The target is an addiction module RelE/StbE family toxin from Dielma fastidiosa.

Target sequence, possibly a single domain: MNYNLHYSPESFRDLEEIWSYIALELCNNEAADKMLDAIMNEIDKLIDFPNMGAALANIINIETNYRYIISDNYMIFYRIEQTDIYIDRILYTRRDYVHILFK

Starting nanobody, numbered sequentially rather than by an antibody scheme: QVQLQESGGGLVQPGGSLRLSCAASGDVSGIFSIGWYRQSPGKQRELVATIYRLGNTYHVYSVKGRFTISRENAKNAWYLQMNSLKPEDTGVYYCHALLLLMQESWGQGTQVTVSS

In silico complex, binder last:
């Protein structure tokens, strides 16, 4: 069964912020490109392995259908709805993602 | 912006091969990734393979080992080599570019028909 991937507008802005931080603040375009390659490659694997991430409900006290995968220092939060995979946010692991996801 | 043109589609028998080409023009320096997507009749457009800016690739399971995405930097061209074609590979194949700043561009599509 083939799944379809959908990036939210927020997740695209998250990717842009990640690239800009590494490329411009840390002055390292090559590292910025490598980080985006890695994140997007991990996300694409969800098409074949939609349940490879962990259930967010296992680590927080909120009933939710969010799942997540980790690429380096970033958590990728997604949901599965039938054959559709929605990438909701891509956030640095030490951010308050509970507030961001459930506000 | 970036314009994409696909070519190389056609009618082929099961087990045959085709090579699709995607030529990019315009401001190609911003291309972060190129993907091939396909759309079968009555279905949604689905990813087939992606090649990222630094050359890493991903092929979906249904085509892994049969299809290979590649690029030719000198020509701003990307390719999908399709071997061991099956009737279920039939569809319209689209080239897709994702640019930095999260802009995207699509080609018009090229028909691939695998039939005896």
């Amino acid at each position: 069964m083939n799944y379809n991937l959908h990036y939210s507008p927020e997740s695209f802005r998250d990717l842009e912020e990640i690239w800009s931080y590494i490329a411009l603040e840390l002055c390292n375009n090559e590292a910025a490109d490598k980080m985006l390659d890695a994140i997007m490659n991990e996300i694409d694997k969800l098409i074949d392995f939609p349940n490879m991430g962990a259930a967010l409900a296992n680590i927080i006290n909120i009933e939710t259908n969010y799942r997540y995968i980790i690429s380096d220092n970033y958590m990728i939060f997604y949901r599965i709805e039938q054959t559709d995979i929605y990438i909701d946010r891509i956030l640095y692991t030490r951010r308050d993602y509970v507030h961001i996801l459930f506000k | 912006q970036v314009q994409l043109q696909e070519s190389g589609g056609g009618l082929v028998q099961p087990g045959g091969s085709l090579r699709l080409s995607c030529a990019a023009s315009g401001d190609v320096s911003g291309i972060f990734s190129i993907g091939w997507y396909r759309q079968s009749p009555g279905k949604q457009r689905e990813l087939v393979a992606t090649i990222y800016r630094l050359g890493n690739t991903y092929h979906v399971y249904s085509v892994k080992g049969r299809f290979t995405i590649s690029r030719e930097n000198a020509k701003n061209a990307w390719y999908l080599q399709m071997n061991s074609l099956k009737p279920e590979d039939t569809g319209v194949y689209y080239c897709h570019a994702l640019l930095l700043l999260m802009q995207e561009s699509w080609g018009q599509g090229t028909q691939v028909t695998v039939s005896s």

All structures and binding effects described here are predictions, and none has been measured.

What happens when Y52→N is made in the nanobody's CDR2? The mutation is computed to be strongly unfavorable. In the starting design, Y52 lies against D37, M40 and N41 on a target helix and forms a hydrogen bond with target D44. With asparagine, the binder can no longer be placed reliably. The short amide probably cannot cover the same surface or reach as far, and the starting design remains the current lead.

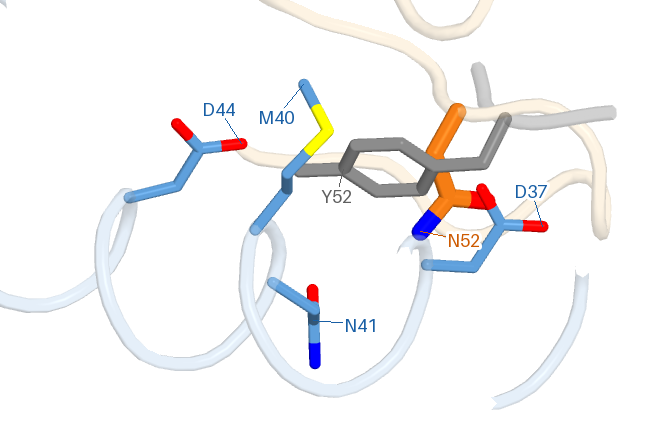
Y52→N, with the old side chain in gray, the new one in orange, and target D37, M40, N41 and D44 in blue. Dashes in these pictures mark polar contacts in a single prediction; the discussion ignores those that don't recur across predictions.

How does F32→D in CDR1 fare? The modelled interface deteriorates sharply. Binder F32 rests on target L36 and D37, whereas the aspartate design has no dependable binding pose. A likely reason is that the mutation takes nonpolar cover away from L36 and brings a negative charge close to the acidic D37.

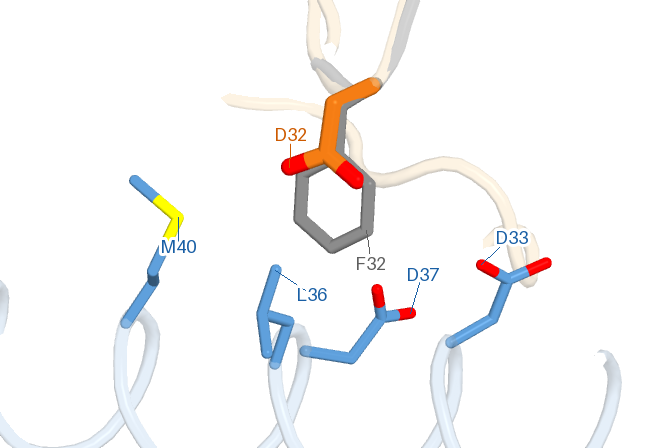
F32→D laid onto the earlier design's pose, near target D33, L36, D37 and M40.

What comes of combining T50→F and Y52→R in CDR2 with L101→F in CDR3? Together they are computed to be highly unfavorable. Before the change, binder T50 grazes target D44, binder Y52 spans the helix from target D37 to D44, and binder L101 meets target E16. Afterwards the predicted complex is too uncertain to read. Losing the tyrosine is a plausible cause, but this design cannot separate the three mutations.

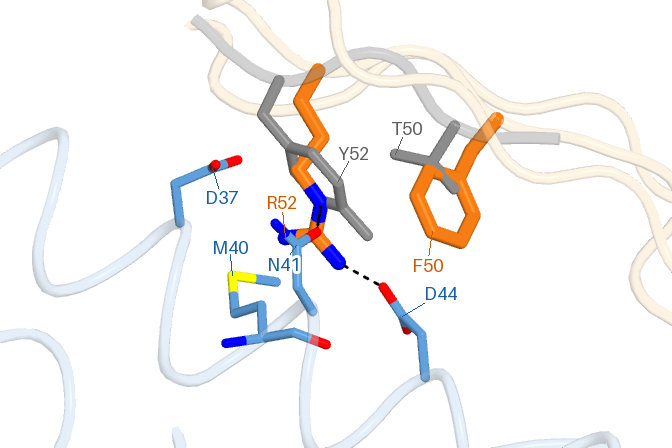
Y52→R and T50→F beside target D37, M40, N41 and D44.

What does M102→F do in CDR3? The modelled interface improves. Methionine touches target F12 and L15, and phenylalanine keeps both while also reaching target E16. Elsewhere, binder Y52 gains a hydrogen bond to the backbone of target M40. A rigid ring may fit this partly nonpolar helical patch better than a flexible chain does. The design with F102 becomes the current lead.

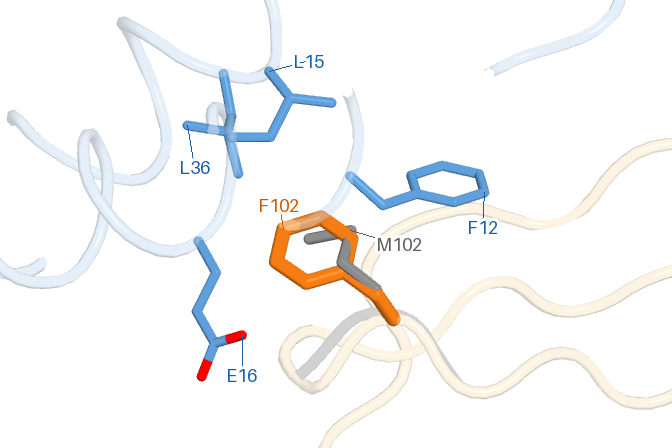
M102→F with target F12, L15, E16 and L36.

How does the current lead respond to L54→K in CDR2? The change is computed to be very unfavorable. Binder L54 leans on target D33 and K34, but with lysine no trustworthy pose emerges. Charged residues have hydrocarbon stretches that a leucine can cover, so they do not necessarily call for a charged partner. Lysine may cover them poorly and may also be repelled by target K34.

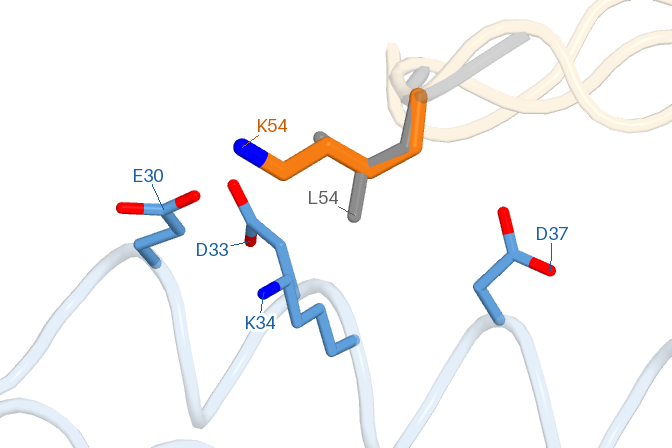
L54→K superimposed on the earlier design's pose, with target E30, D33, K34 and D37.

What follows from F102→L in CDR3? The modelled interface deteriorates greatly. Binder F102 contacts target F12, L15 and E16, while the leucine design finds no convincing position on the target. Hydrophobicity alone seems insufficient here. The branched shape of leucine may fit badly, although there are no reliable new contacts to confirm this.

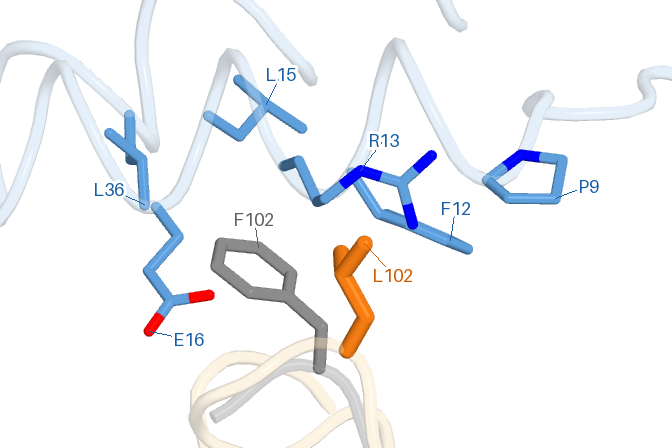
F102→L laid onto the earlier design's pose, with target residues including F12, L15 and E16.

Does H59→N in CDR2 make a difference? It is computed to be roughly neutral, and the current lead keeps H59. Either side chain only brushes target D48. Nearby contacts shuffle: target D37 engages binder L54 in place of binder N56, and binder Y52 loses its hydrogen bond to the backbone of target M40. These gains and losses may offset each other.

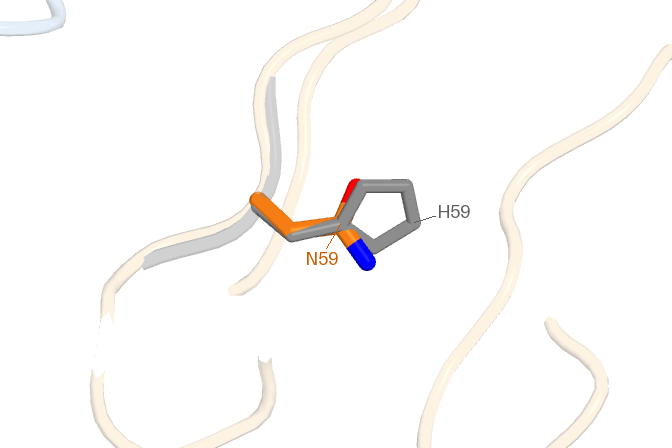
H59→N, with no target residue close enough to be drawn.

What is the effect of L101→P in CDR3? This mutation is computed to be favorable, and it joins F102 in the current lead. Both leucine and proline make only glancing contact with target E16, so the differences lie elsewhere. The backbone of binder F102 gains a hydrogen bond to E16 and binder F32 reaches target D33, while binder N56 loses its packing against target D37. Proline restricts backbone motion, and it may hold the loop in a shape that presents its neighbor well.

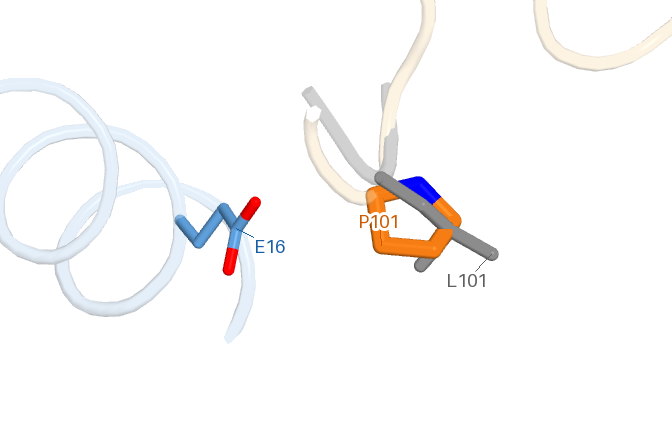
L101→P near target E16.

How does Q103→R, further along CDR3, turn out? The modelled interface is about as good as before, so the mutation is not kept. Neither residue makes a lasting contact with the target, which leaves the new charge without a steady partner. Contacts appear between binder N56 and target D37, the binder T57 backbone and target N41, and binder F102 and target M40, but they bring no clear predicted benefit.

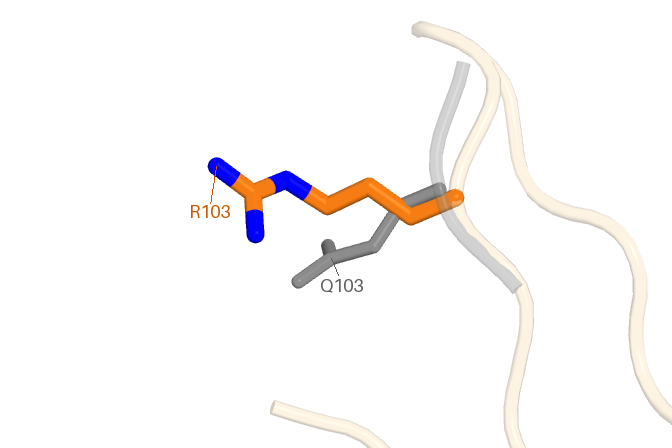
Q103→R, with no target residue near enough to show.

What happens with Y58→R in CDR2? The modelled interface deteriorates severely. Tyrosine lies along target D44 and K45 and hydrogen-bonds to target D48. Arginine keeps the same neighbors and forms a salt bridge with D48, while binder F32 loses touch with target D33. These contacts do not readily explain so large a loss. The aromatic ring may matter, or a positive charge beside K45 may be costly; either way, a new salt bridge does not guarantee a better design.

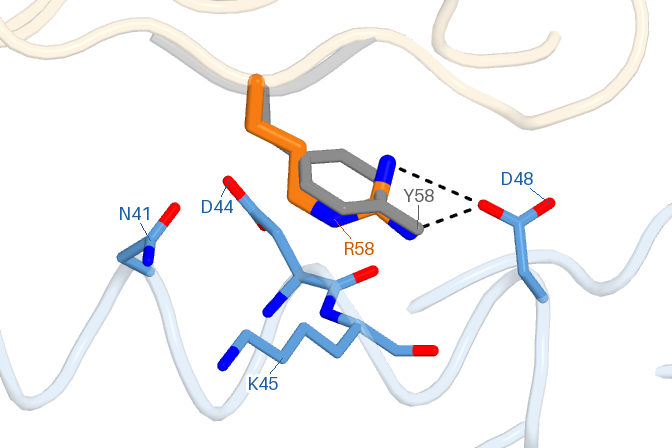
Y58→R alongside target N41, D44, K45 and D48.

Where does L54→I in CDR2 leave the design? It is computed to be about neutral, and L54 stays. Isoleucine preserves the contacts with target D33 and K34 and adds target D37, against which binder N56 also settles. Set beside the lysine result, this suggests that the position accepts a branched, nonpolar side chain in either form.

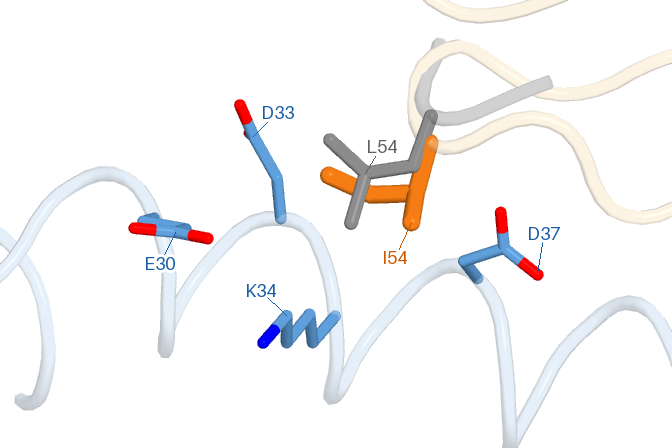
L54→I with target E30, D33, K34 and D37.

And what of Y58→D in CDR2? The mutation is computed to be strongly unfavorable. Where tyrosine engages target D44, K45 and D48, aspartate leaves the binder without a credible pose. It is much shorter and would put a negative charge near two target carboxylates, which probably outweighs any attraction to K45. Neither charge tried here substitutes for tyrosine.

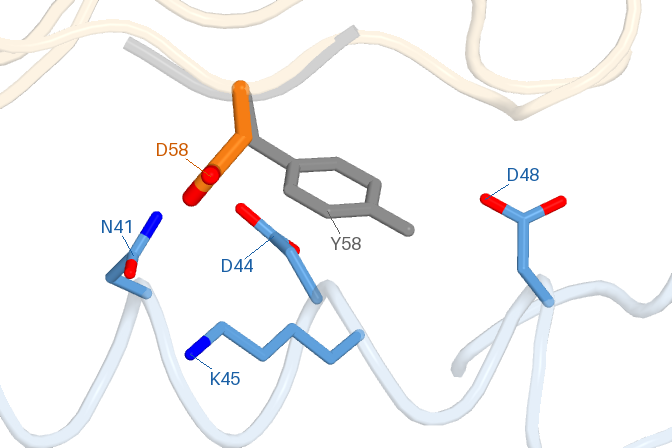
Y58→D overlaid on the earlier design's pose, near target N41, D44, K45 and D48.

How does Y52→L in CDR2 compare with the current lead? The modelled interface deteriorates by a wide margin. Tyrosine covers target D37, M40 and N41 and bonds to target D44, but the leucine design cannot be positioned with confidence. Leucine is nonpolar, yet it lacks both the flat ring and the hydroxyl, and either could be needed.

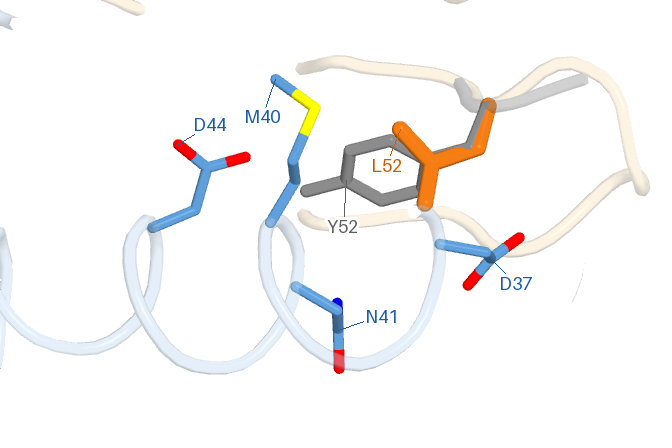
Y52→L laid onto the earlier design's pose, with target D37, M40, N41 and D44.

What does L54→N bring to CDR2? It is computed to be highly unfavorable. The binder still adopts a pose, but asparagine touches only target D37 and gives up leucine's contacts with target D33 and K34. The two side chains are similar in size, so the result points to nonpolar character as the feature that counts, in agreement with the isoleucine and lysine designs.

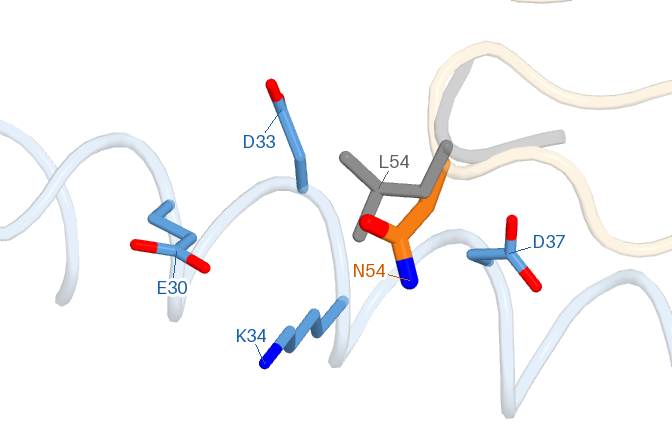
L54→N beside target E30, D33, K34 and D37.

What results from Y52→F in CDR2? The modelled interface deteriorates drastically. Phenylalanine retains the ring that lies over target D37, M40 and N41, yet no reliable pose remains. Only the hydroxyl is missing, which suggests that its hydrogen bond to target D44 is central to the predicted binding. Every replacement tried for Y52 is consistent with a need for that group at that reach.

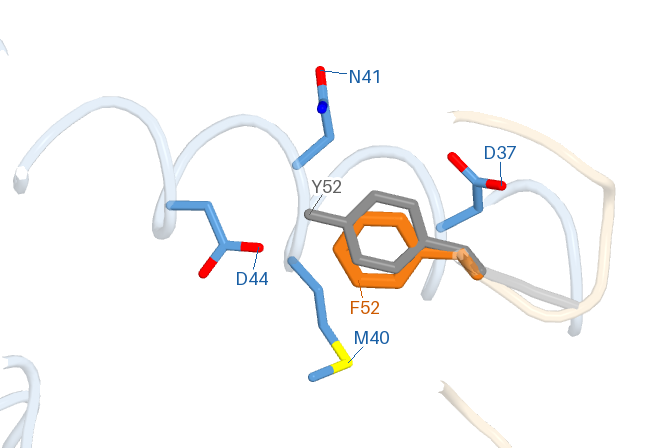
Y52→F superimposed on the earlier design's pose, with target D37, M40, N41 and D44.

How does F102→P in CDR3 play out? The change is computed to be essentially neutral, so F102 is retained. In the current lead, F102 touches target F12 and its backbone hydrogen-bonds to target E16. Proline, which has no backbone NH, loses that bond but nestles against both residues, and binder E104 now meets F12 too. These contacts may compensate. The contrast with leucine could reflect shape, although leucine was tried before P101 was present.

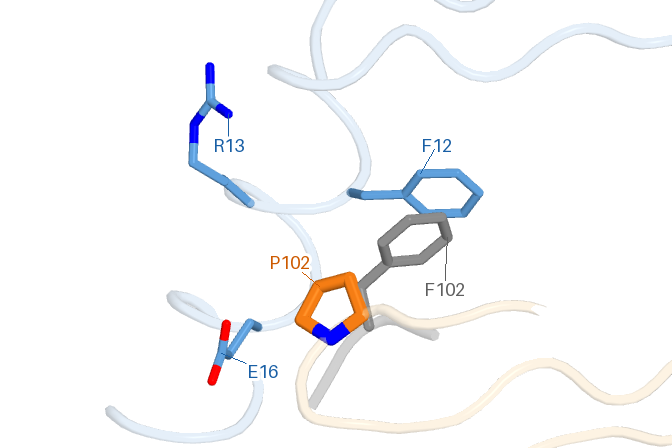
F102→P with target F12, R13 and E16.

What do G30→R and F32→L in CDR1 do together with N56→S in CDR2? The modelled interface improves, and all three pass into the current lead. Binder position 30 has no stable target contact before or after. Binder L32 keeps to the nonpolar target residues L36 and M40, dropping phenylalanine's contacts with the acidic D33 and D37. Binder S56 only skims target D37, to which asparagine formed a hydrogen bond.

Elsewhere, the backbone of binder R53 gains a hydrogen bond to target D37 and binder L47 reaches target D44, while binder L98 leaves target M40. The smaller side chains at 32 and 56 may let the loops settle better on the helix, but no single mutation can be given the credit.

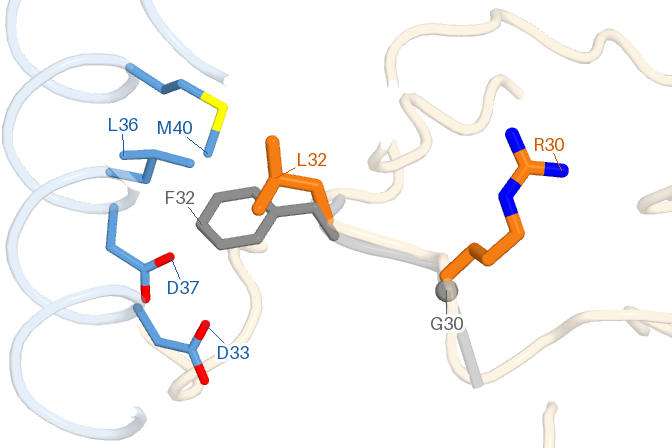
F32→L and G30→R, shown with target D33, L36, D37 and M40.

What does T57→S change in CDR2? The modelled interface holds about level, and T57 remains. Both residues make only marginal contact with target N41, and binder L47 loses its contact with target D44. Serine keeps threonine's hydroxyl and lacks its methyl group, which seems to matter little at this peripheral site.

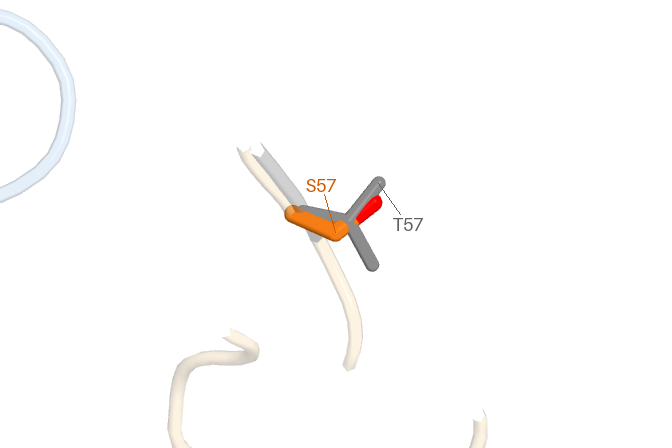
T57→S, with no target residue within drawing distance.

How does F102→P fare now that the current lead carries R30, L32 and S56? Again it is computed to be about neutral, and it is not adopted. Proline keeps phenylalanine's contacts with target F12 and E16 but gives up the backbone hydrogen bond to E16, while binder S33 comes to rest on target M40. That bond appears dispensable when proline fills this position.

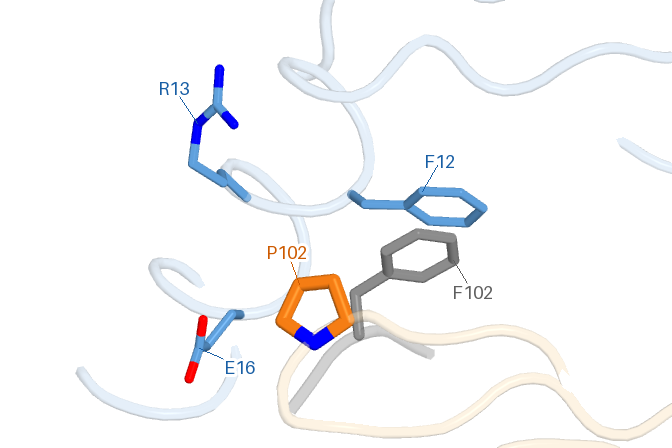
F102→P beside target F12, R13 and E16.

The best design overall carries G30→R, F32→L, N56→S, L101→P and M102→F. It is computed to be far more favorable than the starting nanobody, and its interface is predicted with confidence.

Final sequence: QVQLQESGGGLVQPGGSLRLSCAASGDVSRILSIGWYRQSPGKQRELVATIYRLGSTYHVYSVKGRFTISRENAKNAWYLQMNSLKPEDTGVYYCHALLLPFQESWGQGTQVTVSS

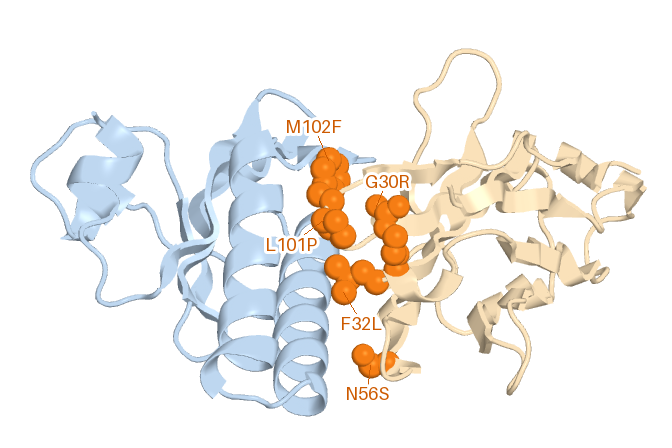
The whole final complex, with the target in pale blue, the binder in pale orange and the side chains that differ from the start as orange spheres.

Against this target, the predictions favor a binder that covers the helical face from D33 to D48 mainly with tyrosines and nonpolar side chains, despite its many acidic residues. Binder position 52 needs tyrosine, with its ring over target D37, M40 and N41 and its hydroxyl reaching D44. Position 58 also favors tyrosine, lying along target D44 and K45 and bonding to D48. Position 54 suits leucine or isoleucine against target D33 and K34, and position 32 suits a nonpolar residue against target L36 and M40. Binder R53 adds a salt bridge to target D33, and framework residues Q44, E46, L47 and Y61 extend the interface, though none of these is tested by mutation.

In CDR3, the predictions favor proline at 101, probably for loop shape, followed by phenylalanine or proline at 102 against target F12 and E16. Binder L98 and L100, also untested, meet target F12, E16 and W19. Positions 57, 59 and 103 tolerate the mutations tried but gain nothing clear from them. The changes to avoid are replacing Y52, even with phenylalanine, and introducing aspartate at 32, lysine or asparagine at 54, either charge at 58, or leucine at 102.